User: The target is the anti-sigma factor antagonist from Spirochaetota: MDNINIAKDVRPGCVLLTVTGAVSSYTYGEFESRVHGALKENHVVLDLSGVTAMSSSGLGVLISAYDEGLKYQRRLCILNPSESVRRAIELTGFSEMFTVIKSLDELD

The starting nanobody, numbered sequentially along its chain, is: EVQLVESGGGLVKPGGSLRLSCAASGFTDGILVMAWFRQAPGKEREFVSAIFWSGSTYYADSVKGRFTISRDNAKNSLYLQMNSLRAEDTAVYYCAALAPDPYGGPGEYYQVWGQGTLVTVSS

Computed backbone of the complex, before any changes:
């Protein structure tokens, strides 16, 4: 049984989503809905430090969210990705496509 | 099931141009990204360029401004136009397709790969 928790924090200039748990075949739909919903509001920062597993479908959400962000002229940033997330991004060749930061101070 | 076949590789002088093709056949439903990778002798495979299903494109910094990725949906074909070629571009070039699979295992993000086409840039 896979569980996911996504906490939302509206900040000046962005929406912060803090994701805890597995982004799996059972949870990626909620992940997708929350990420795309946030992109309609502002630039999005995804704190993925608590992500224990990143499935192919979860990575698909990251890719499609990045692409959708281009339509809204909005950025998708990844804050403190876990090892599972970093490996998924590296395997796609998109290590430089996603903006990866260690603190919110790195935004601008 | 998708099959990918690259073509268009060859020998070219520095500063020259070459156009690679990747013909996709079979069932293509669910493909989110098509991409080019390359592997030089003795080096790890590296990302070159991608085109998203939406038409958006993305390039590695080393090729940005010199290479152009494109797709012809009617022909199910992916292309890489390579201009201003350098010796460092010498590699086997691979076409790959990313189709997210809810049931796919970790590390299986690009499920389909071509067999590669050799590009040699030499005086």
């Amino acid at each position: 049984m896979d569980n996911i928790n996504i906490a939302k924090d509206v900040r000046p200039g962005c929406v912060l989503l803090t994701v805890t748990g597995a982004v799996s075949s059972y949870t990626y739909g909620e992940f997708e809905s929350r990420v795309h919903g946030a992109l309609k509001e502002n630039h999005v920062v995804l704190d993925l430090s608590g992500v224990t597993a990143m499935s192919s479908s979860g990575l698909g959400v990251l890719i499609s969210a990045y692409d959708e962000g281009l339509k809204y002229q909005r950025r998708l940033c990844i804050l403190n990705p876990s090892e599972s997330v970093r490996r998924a991004i590296e395997l796609t060749g998109f290590s430089e496509m996603f903006t990866v930061i260690k603190s919110l101070d790195e935004l601008d | 099931e998708v099959q990918l076949v690259e073509s268009g590789g060859g020998l070219v002088k520095p500063g020259g141009s070459l156009r690679l093709s990747c013909a996709a056949s079979g069932f293509t439903d669910g493909i989110l990204v098509m991409a080019w990778f390359r592997q030089a002798p003795g080096k790890e495979r590296e990302f070159v360029s991608a085109i998203f299903w939406s038409g958006s494109t993305y390039y590695a910094d080393s090729v940005k401004g010199r290479f152009t990725i494109s797709r012809d949906n009617a022909k199910n074909s992916l292309y890489l136009q390579m201009n201003s070629l350098r010796a460092e571009d010498t590699a086997v070039y691979y076409c790959a397709a990313l189709a997210p699979d809810p049931y796919g295992g970790p590390g299986e993000y690009y499920q389909v790969w071509g067999q590669g086409t050799l590009v040699t840039v030499s005086s």

Advisor: All structures and effects of sequence changes discussed here are computed predictions, not measurements.

User: In what direction, if any, would p.Ser56Ile in the binder move binding?

Advisor: Downward, by prediction, so the starting design remains the reference. The binder's Ser56, in CDR2, hydrogen-bonds to target Asp67. Isoleucine still touches that aspartate but cannot bond to it, and a greasy group is probably a poor partner for a carboxylate.

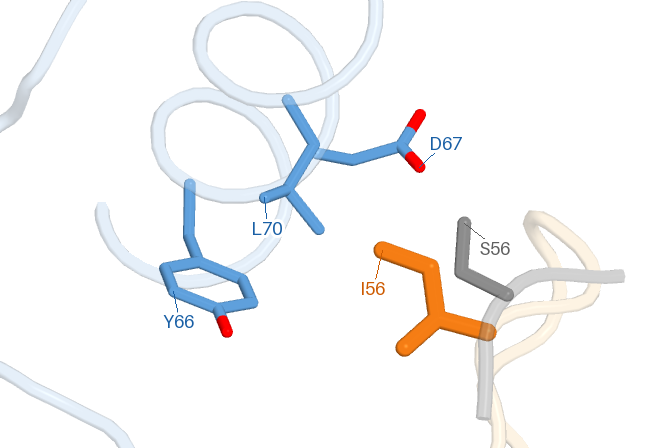
The p.Ser56Ile swap near target Tyr66, Asp67 and Leu70, with the old side chain gray, the new one orange and target residues blue. Dashes in these pictures mark polar contacts in a single prediction; a bond that most other predictions lack is treated as absent in the text.

User: Does p.Phe52Met improve binding, or is it a liability?

Advisor: It's a predicted liability. In CDR2, Phe52 lies against target Tyr66, Asp67, Phe94 and Met97, whereas methionine settles only on Ile63. The binder's Tyr58 also loses its hydrogen bond to the target's Met97 backbone. A flexible chain seems to cover this patch less well than a broad ring.

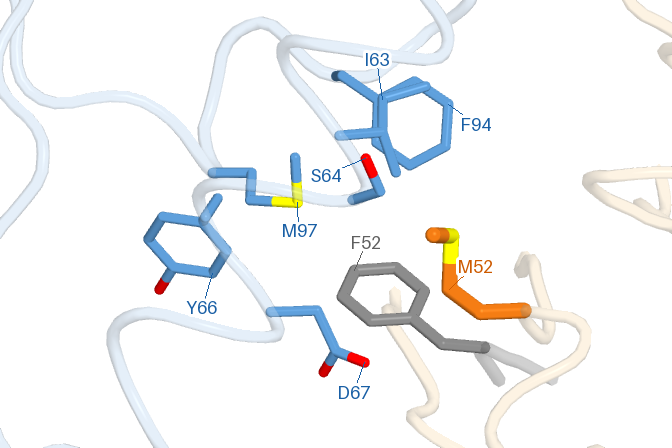
The p.Phe52Met swap among target Ile63, Tyr66, Asp67, Phe94 and Met97.

User: Is the p.Asp101Tyr variant worse at binding than the reference?

Advisor: No, it is predicted to be better, and it becomes the reference. Asp101, in CDR3, makes a backbone hydrogen bond to target Ser56, while the tyrosine has no lasting contact. The binder shifts, bringing framework Ala35 and Phe37 onto target Phe94 as Ala50 and Phe52 leave it. The gain may come from this repositioning.

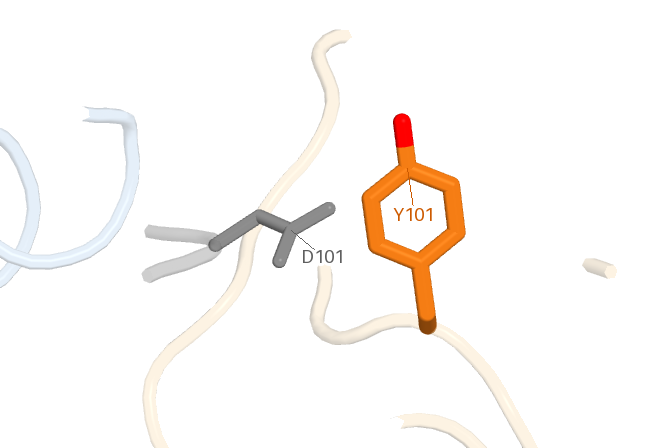
The p.Asp101Tyr swap, with the old binder laid onto the new pose and no target residue near enough to draw.

User: What is your best estimate: does p.Pro106Arg strengthen, weaken or preserve binding?

Advisor: Strengthens, by this estimate, so the swap is carried forward. The CDR3 proline only grazes target Tyr28 and Ser57, and arginine only grazes Tyr28. Binder Glu108 gains contact with target Ser25, so removing proline may let the loop settle differently, but the arginine's own contacts don't explain the gain.

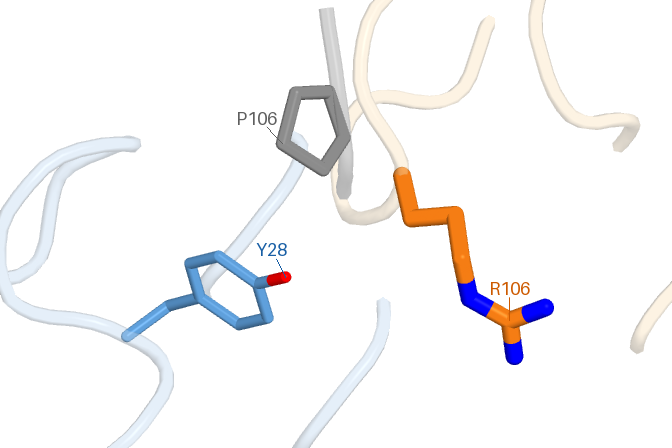
The p.Pro106Arg swap beside target Tyr28.

User: Rank p.Ser54Val plus p.Tyr58Lys against the reference: which binds more strongly?

Advisor: The reference, by a wide predicted margin. In its CDR2, Ser54 hydrogen-bonds to target Asp67 through both backbone and side chain, while Tyr58 bonds to the target's Glu96 backbone and rests on Met97. The variant cannot be placed reliably. Losing either the serine hydroxyl or the tyrosine could be responsible.

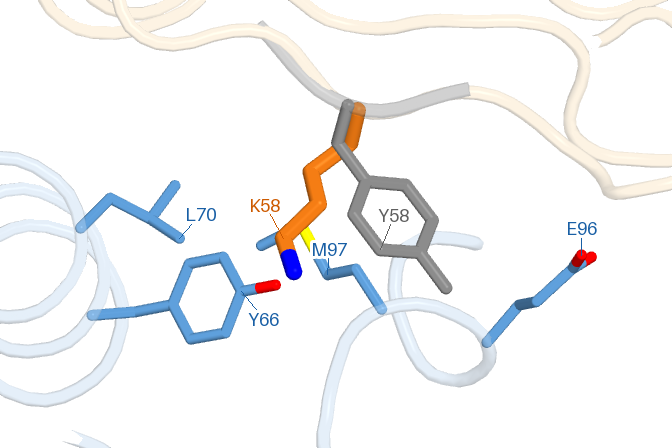
The p.Tyr58Lys swap, laid onto the earlier pose, near target Tyr66, Leu70, Glu96 and Met97.

User: Which way, if any, would p.Phe52Ile move binding?

Advisor: Sharply downward in the prediction. The binder's Phe52 now spans target Ile63, Tyr66, Asp67, Leu70 and Met97. Isoleucine keeps only Ile63 and Asp67, and the pose shifts. As with methionine, being hydrophobic is apparently not enough without the ring's reach and flat face.

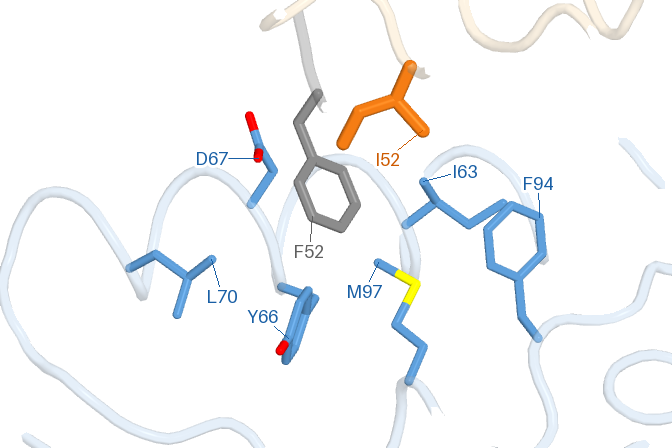
The p.Phe52Ile swap among target Ile63, Tyr66, Asp67, Leu70, Phe94 and Met97.

User: Does p.Gly107Pro with p.Tyr109Glu improve binding, or is it a liability?

Advisor: It's a large liability, as modelled. In the reference CDR3, the backbones of Gly107 and Tyr109 hydrogen-bond to target Ser57 and Ser56 respectively, and the tyrosine covers target Gly60. No dependable pose emerges for the variant. Proline restricts the backbone and glutamate puts charge where a ring sits, but this step cannot separate their effects.

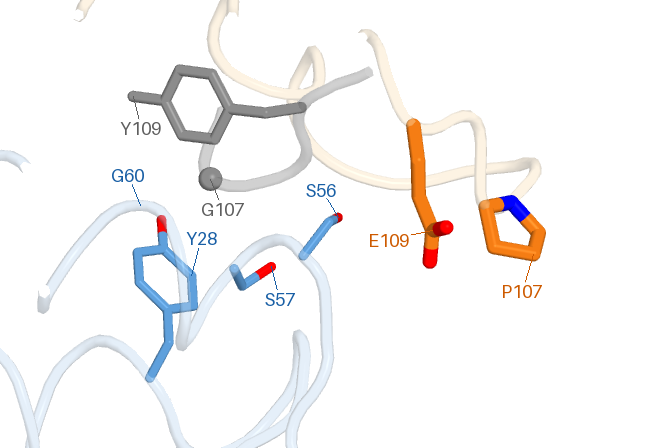
The p.Gly107Pro and p.Tyr109Glu swaps, laid onto the earlier pose, near target Tyr28, Ser56, Ser57 and Gly60.

User: Is the p.Tyr58His variant worse at binding than the reference?

Advisor: Yes, it is predicted to be worse. Histidine keeps this CDR2 position against target Met97, but trades the hydrogen bond to the target's Glu96 backbone for one to Tyr66. Tyrosine's longer reach to that backbone may be what matters.

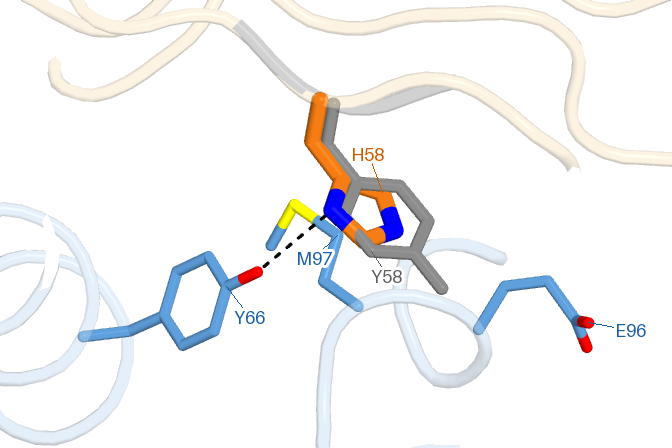
The p.Tyr58His swap beside target Tyr66, Glu96 and Met97.

User: Would you estimate that p.Trp53Ser strengthens, weakens or preserves binding?

Advisor: Preserves it, by this estimate, and the reference keeps tryptophan. Either residue merely brushes target Asp67. Although it sits between CDR2 residues that engage the target closely, the large ring seems to contribute little.

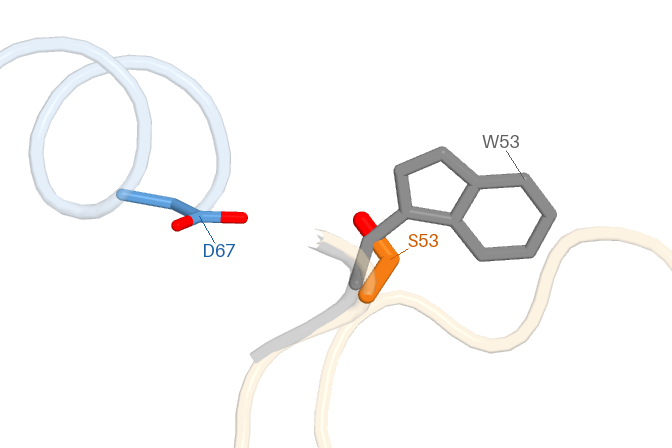
The p.Trp53Ser swap near target Asp67.

User: Rank p.Phe52Glu plus p.Gly107Ile against the reference: which binds more strongly?

Advisor: The reference is predicted to bind far more strongly. The variant has no trustworthy placement. Glutamate removes the CDR2 ring from a largely hydrophobic patch and would bring negative charge near target Asp67. Isoleucine might also disturb the CDR3 backbone bond to target Ser57, so neither swap takes the blame alone.

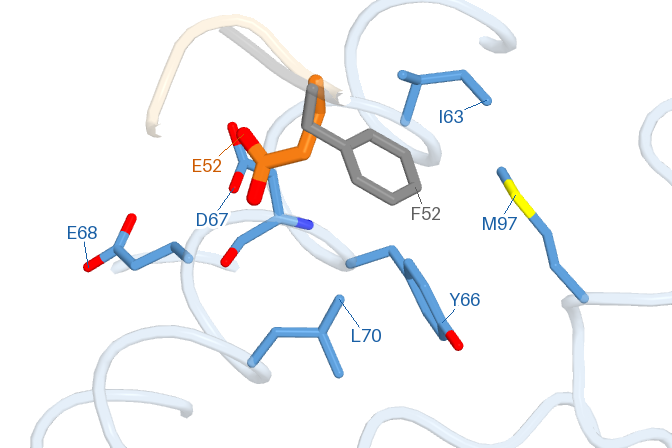
The p.Phe52Glu swap, laid onto the earlier pose, among target Ile63, Tyr66, Asp67, Leu70 and Met97.

User: In what direction, if any, would p.Val33Tyr with p.Leu98Phe move binding?

Advisor: Upward, by prediction, and both swaps join the reference. In CDR1, Tyr33 keeps valine's contacts with target Ile63 and Phe94. In CDR3, Leu98 hardly reaches Ile63, whereas phenylalanine presses against both it and target Leu59. Binder Ala50, Phe52 and Tyr58 also take over from Ala35 and Phe37 on target Phe94. The larger rings plausibly fill this hydrophobic region better, though their separate shares are unknown.

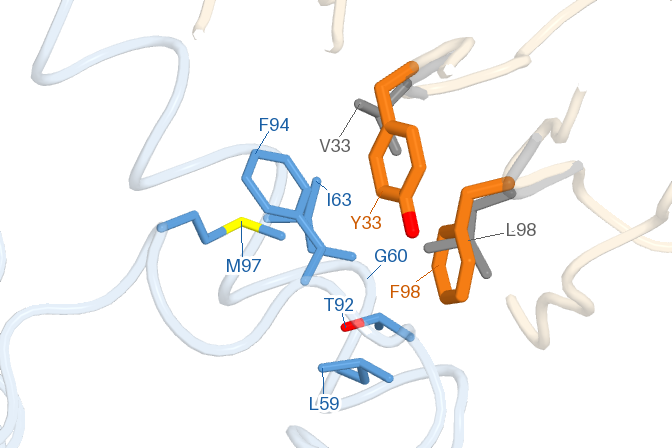
The p.Val33Tyr and p.Leu98Phe swaps among target Leu59, Gly60, Ile63, Thr92, Phe94 and Met97.

User: Does p.Leu32Asn with p.Glu108Thr improve binding, or is it a liability?

Advisor: It's expected to be a severe liability. Leu32, in CDR1, sits on target Gly60 and Ile63, and Glu108, in CDR3, leans on target Ser25. The variant finds no convincing pose. Polar asparagine probably suits that nonpolar spot poorly, but the threonine may contribute too.

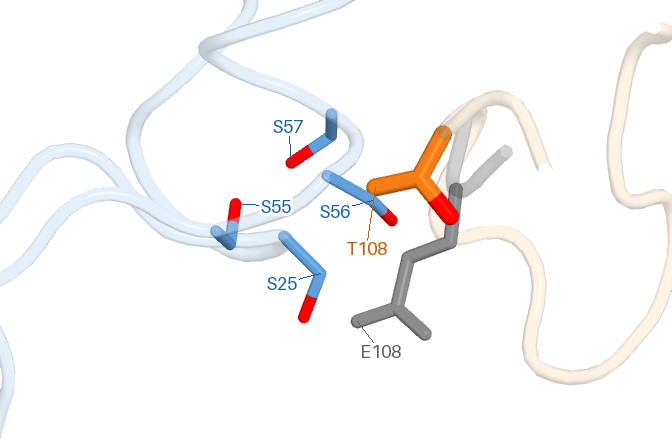
The p.Glu108Thr swap, laid onto the earlier pose, near target Ser25, Ser55, Ser56 and Ser57.

User: Is the variant with p.Phe52Arg and p.Ser54Lys worse at binding than the reference?

Advisor: Yes, far worse in the prediction. It gives up the binder's Phe52 ring, which lies on target Ile63, Tyr66, Asp67, Phe94 and Met97, and the Ser54 hydroxyl that bonds to Asp67. Its placement is uncertain. Positive charges might look attractive beside an aspartate, but together these long chains apparently cannot replace the close fit.

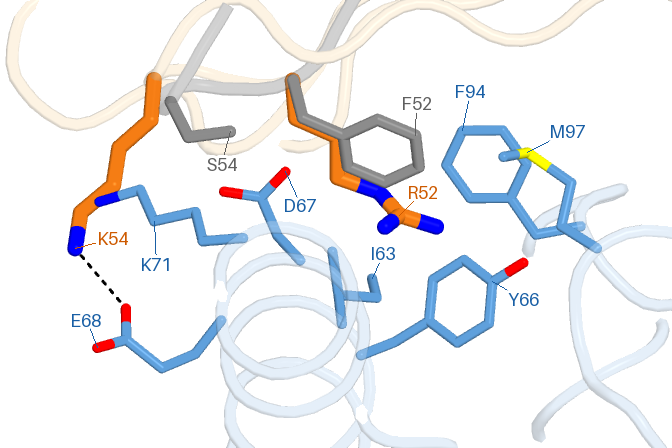
The p.Phe52Arg and p.Ser54Lys swaps near target Ile63, Tyr66, Asp67, Glu68, Lys71, Phe94 and Met97.

User: By your best estimate, does p.Tyr109Phe strengthen, weaken or preserve binding?

Advisor: Weakens it greatly, by this estimate. Phenylalanine keeps the CDR3 backbone bond to target Ser56 and the contact with Gly60, but no longer nestles against that serine. Farther off, binder Tyr58 loses its contact with target Phe94 and its bond to the Glu96 backbone. The hydroxyl seems important, although the modest local change doesn't fully explain so large a drop.

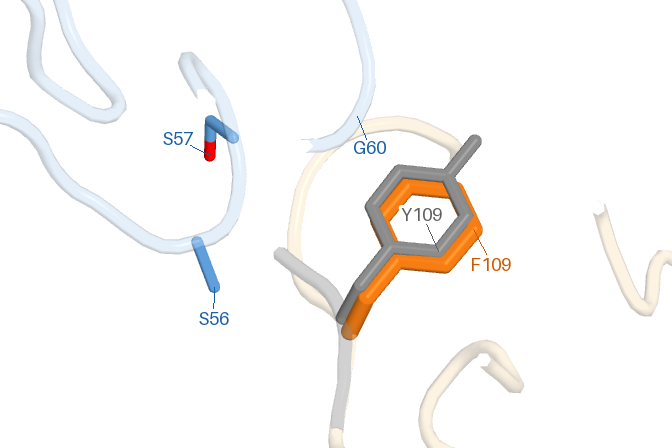
The p.Tyr109Phe swap beside target Ser56, Ser57 and Gly60.

User: Rank p.Gly107Leu plus p.Glu108Ser against the reference: which binds more strongly?

Advisor: Neither; they look equivalent in the prediction, so the reference stands. In CDR3, Gly107 only skims target Tyr28 and Ser57, while leucine rests on Tyr28 and makes a backbone hydrogen bond to Ser57. Ser108, however, gives up glutamate's contact with target Ser25. The gain and loss may cancel.

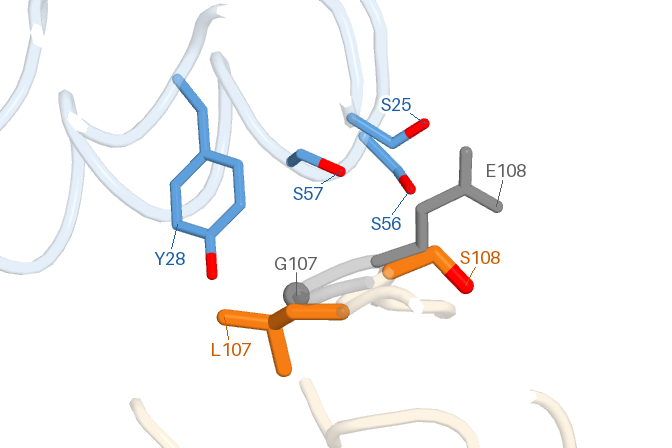
The p.Gly107Leu and p.Glu108Ser swaps near target Ser25, Tyr28, Ser56 and Ser57.

User: In what direction, if any, would p.Gln111Thr move binding?

Advisor: Steeply downward, as computed. Gln111, in CDR3, lies against target Thr92 and hydrogen-bonds to its backbone. Threonine loses both interactions and just brushes target Leu91. It is polar too, but probably too short to bridge the gap.

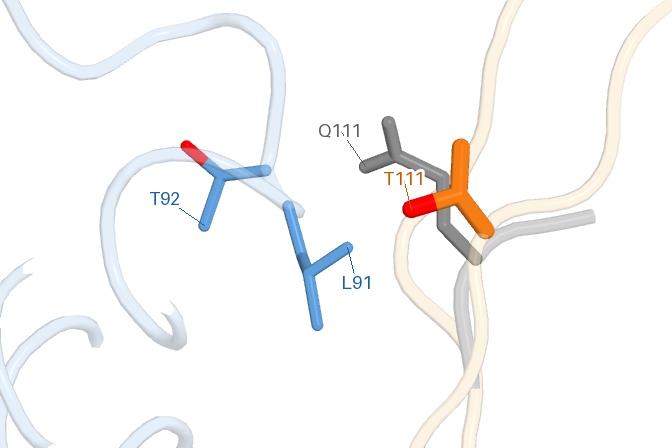
The p.Gln111Thr swap beside target Leu91 and Thr92.

User: Does p.Gln111Ile improve binding, or is it a liability?

Advisor: It's a predicted liability. Isoleucine cannot make glutamine's side-chain hydrogen bond and has only glancing contact with target Leu91 and Thr92. Binder Tyr33 picks up a bond to the Thr92 backbone, which may be why the loss is milder than with threonine.

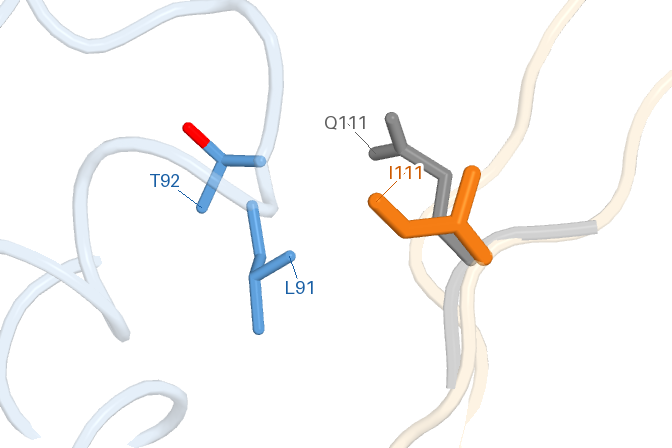
The p.Gln111Ile swap beside target Leu91 and Thr92.

User: Which design is best overall?

Advisor: The one carrying p.Val33Tyr, p.Leu98Phe, p.Asp101Tyr and p.Pro106Arg. It has a confidently modelled interface and is predicted to bind far better than the start.

Its sequence is: EVQLVESGGGLVKPGGSLRLSCAASGFTDGILYMAWFRQAPGKEREFVSAIFWSGSTYYADSVKGRFTISRDNAKNSLYLQMNSLRAEDTAVYYCAAFAPYPYGGRGEYYQVWGQGTLVTVSS

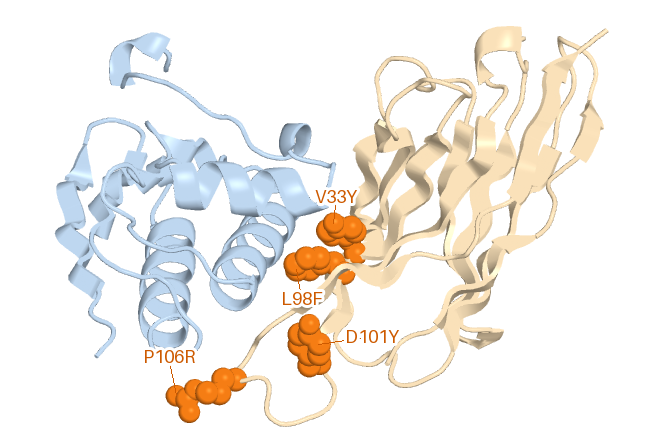
The whole final complex, with the target pale blue, the binder pale orange and side chains that differ from the start as orange spheres.

User: What does this target want from a binder?

Advisor: The predictions favor broad hydrophobic and aromatic cover over target Leu59, Gly60, Ile63, Phe94 and Met97. The binder supplies it with Leu32, the jointly introduced Tyr33 and Phe98, and Phe52, where both nonaromatic single swaps fall short. Framework Phe37 and Phe47 extend that cover along the target's loop around Gly93 and Phe94.

Around this core, they favor polar groups of suitable reach: a small hydroxyl at binder position 54 for target Asp67, tyrosine at 58 for the target's Glu96 backbone, glutamine at 111 for its Thr92 backbone, and tyrosine, hydroxyl included, at 109 over its Ser56 and Gly60. Binder Arg106 ends up against target Ser25 and Tyr26, bonding to the Ser25 backbone, while Tyr101 seems to help indirectly.

Binder position 53 tolerates serine, and 107 and 108 accept leucine and serine together. The predictions argue against putting charge in place of the contacting rings, shortening side chains that reach the target's backbone, or exchanging hydrogen-bonding side chains for greasy ones.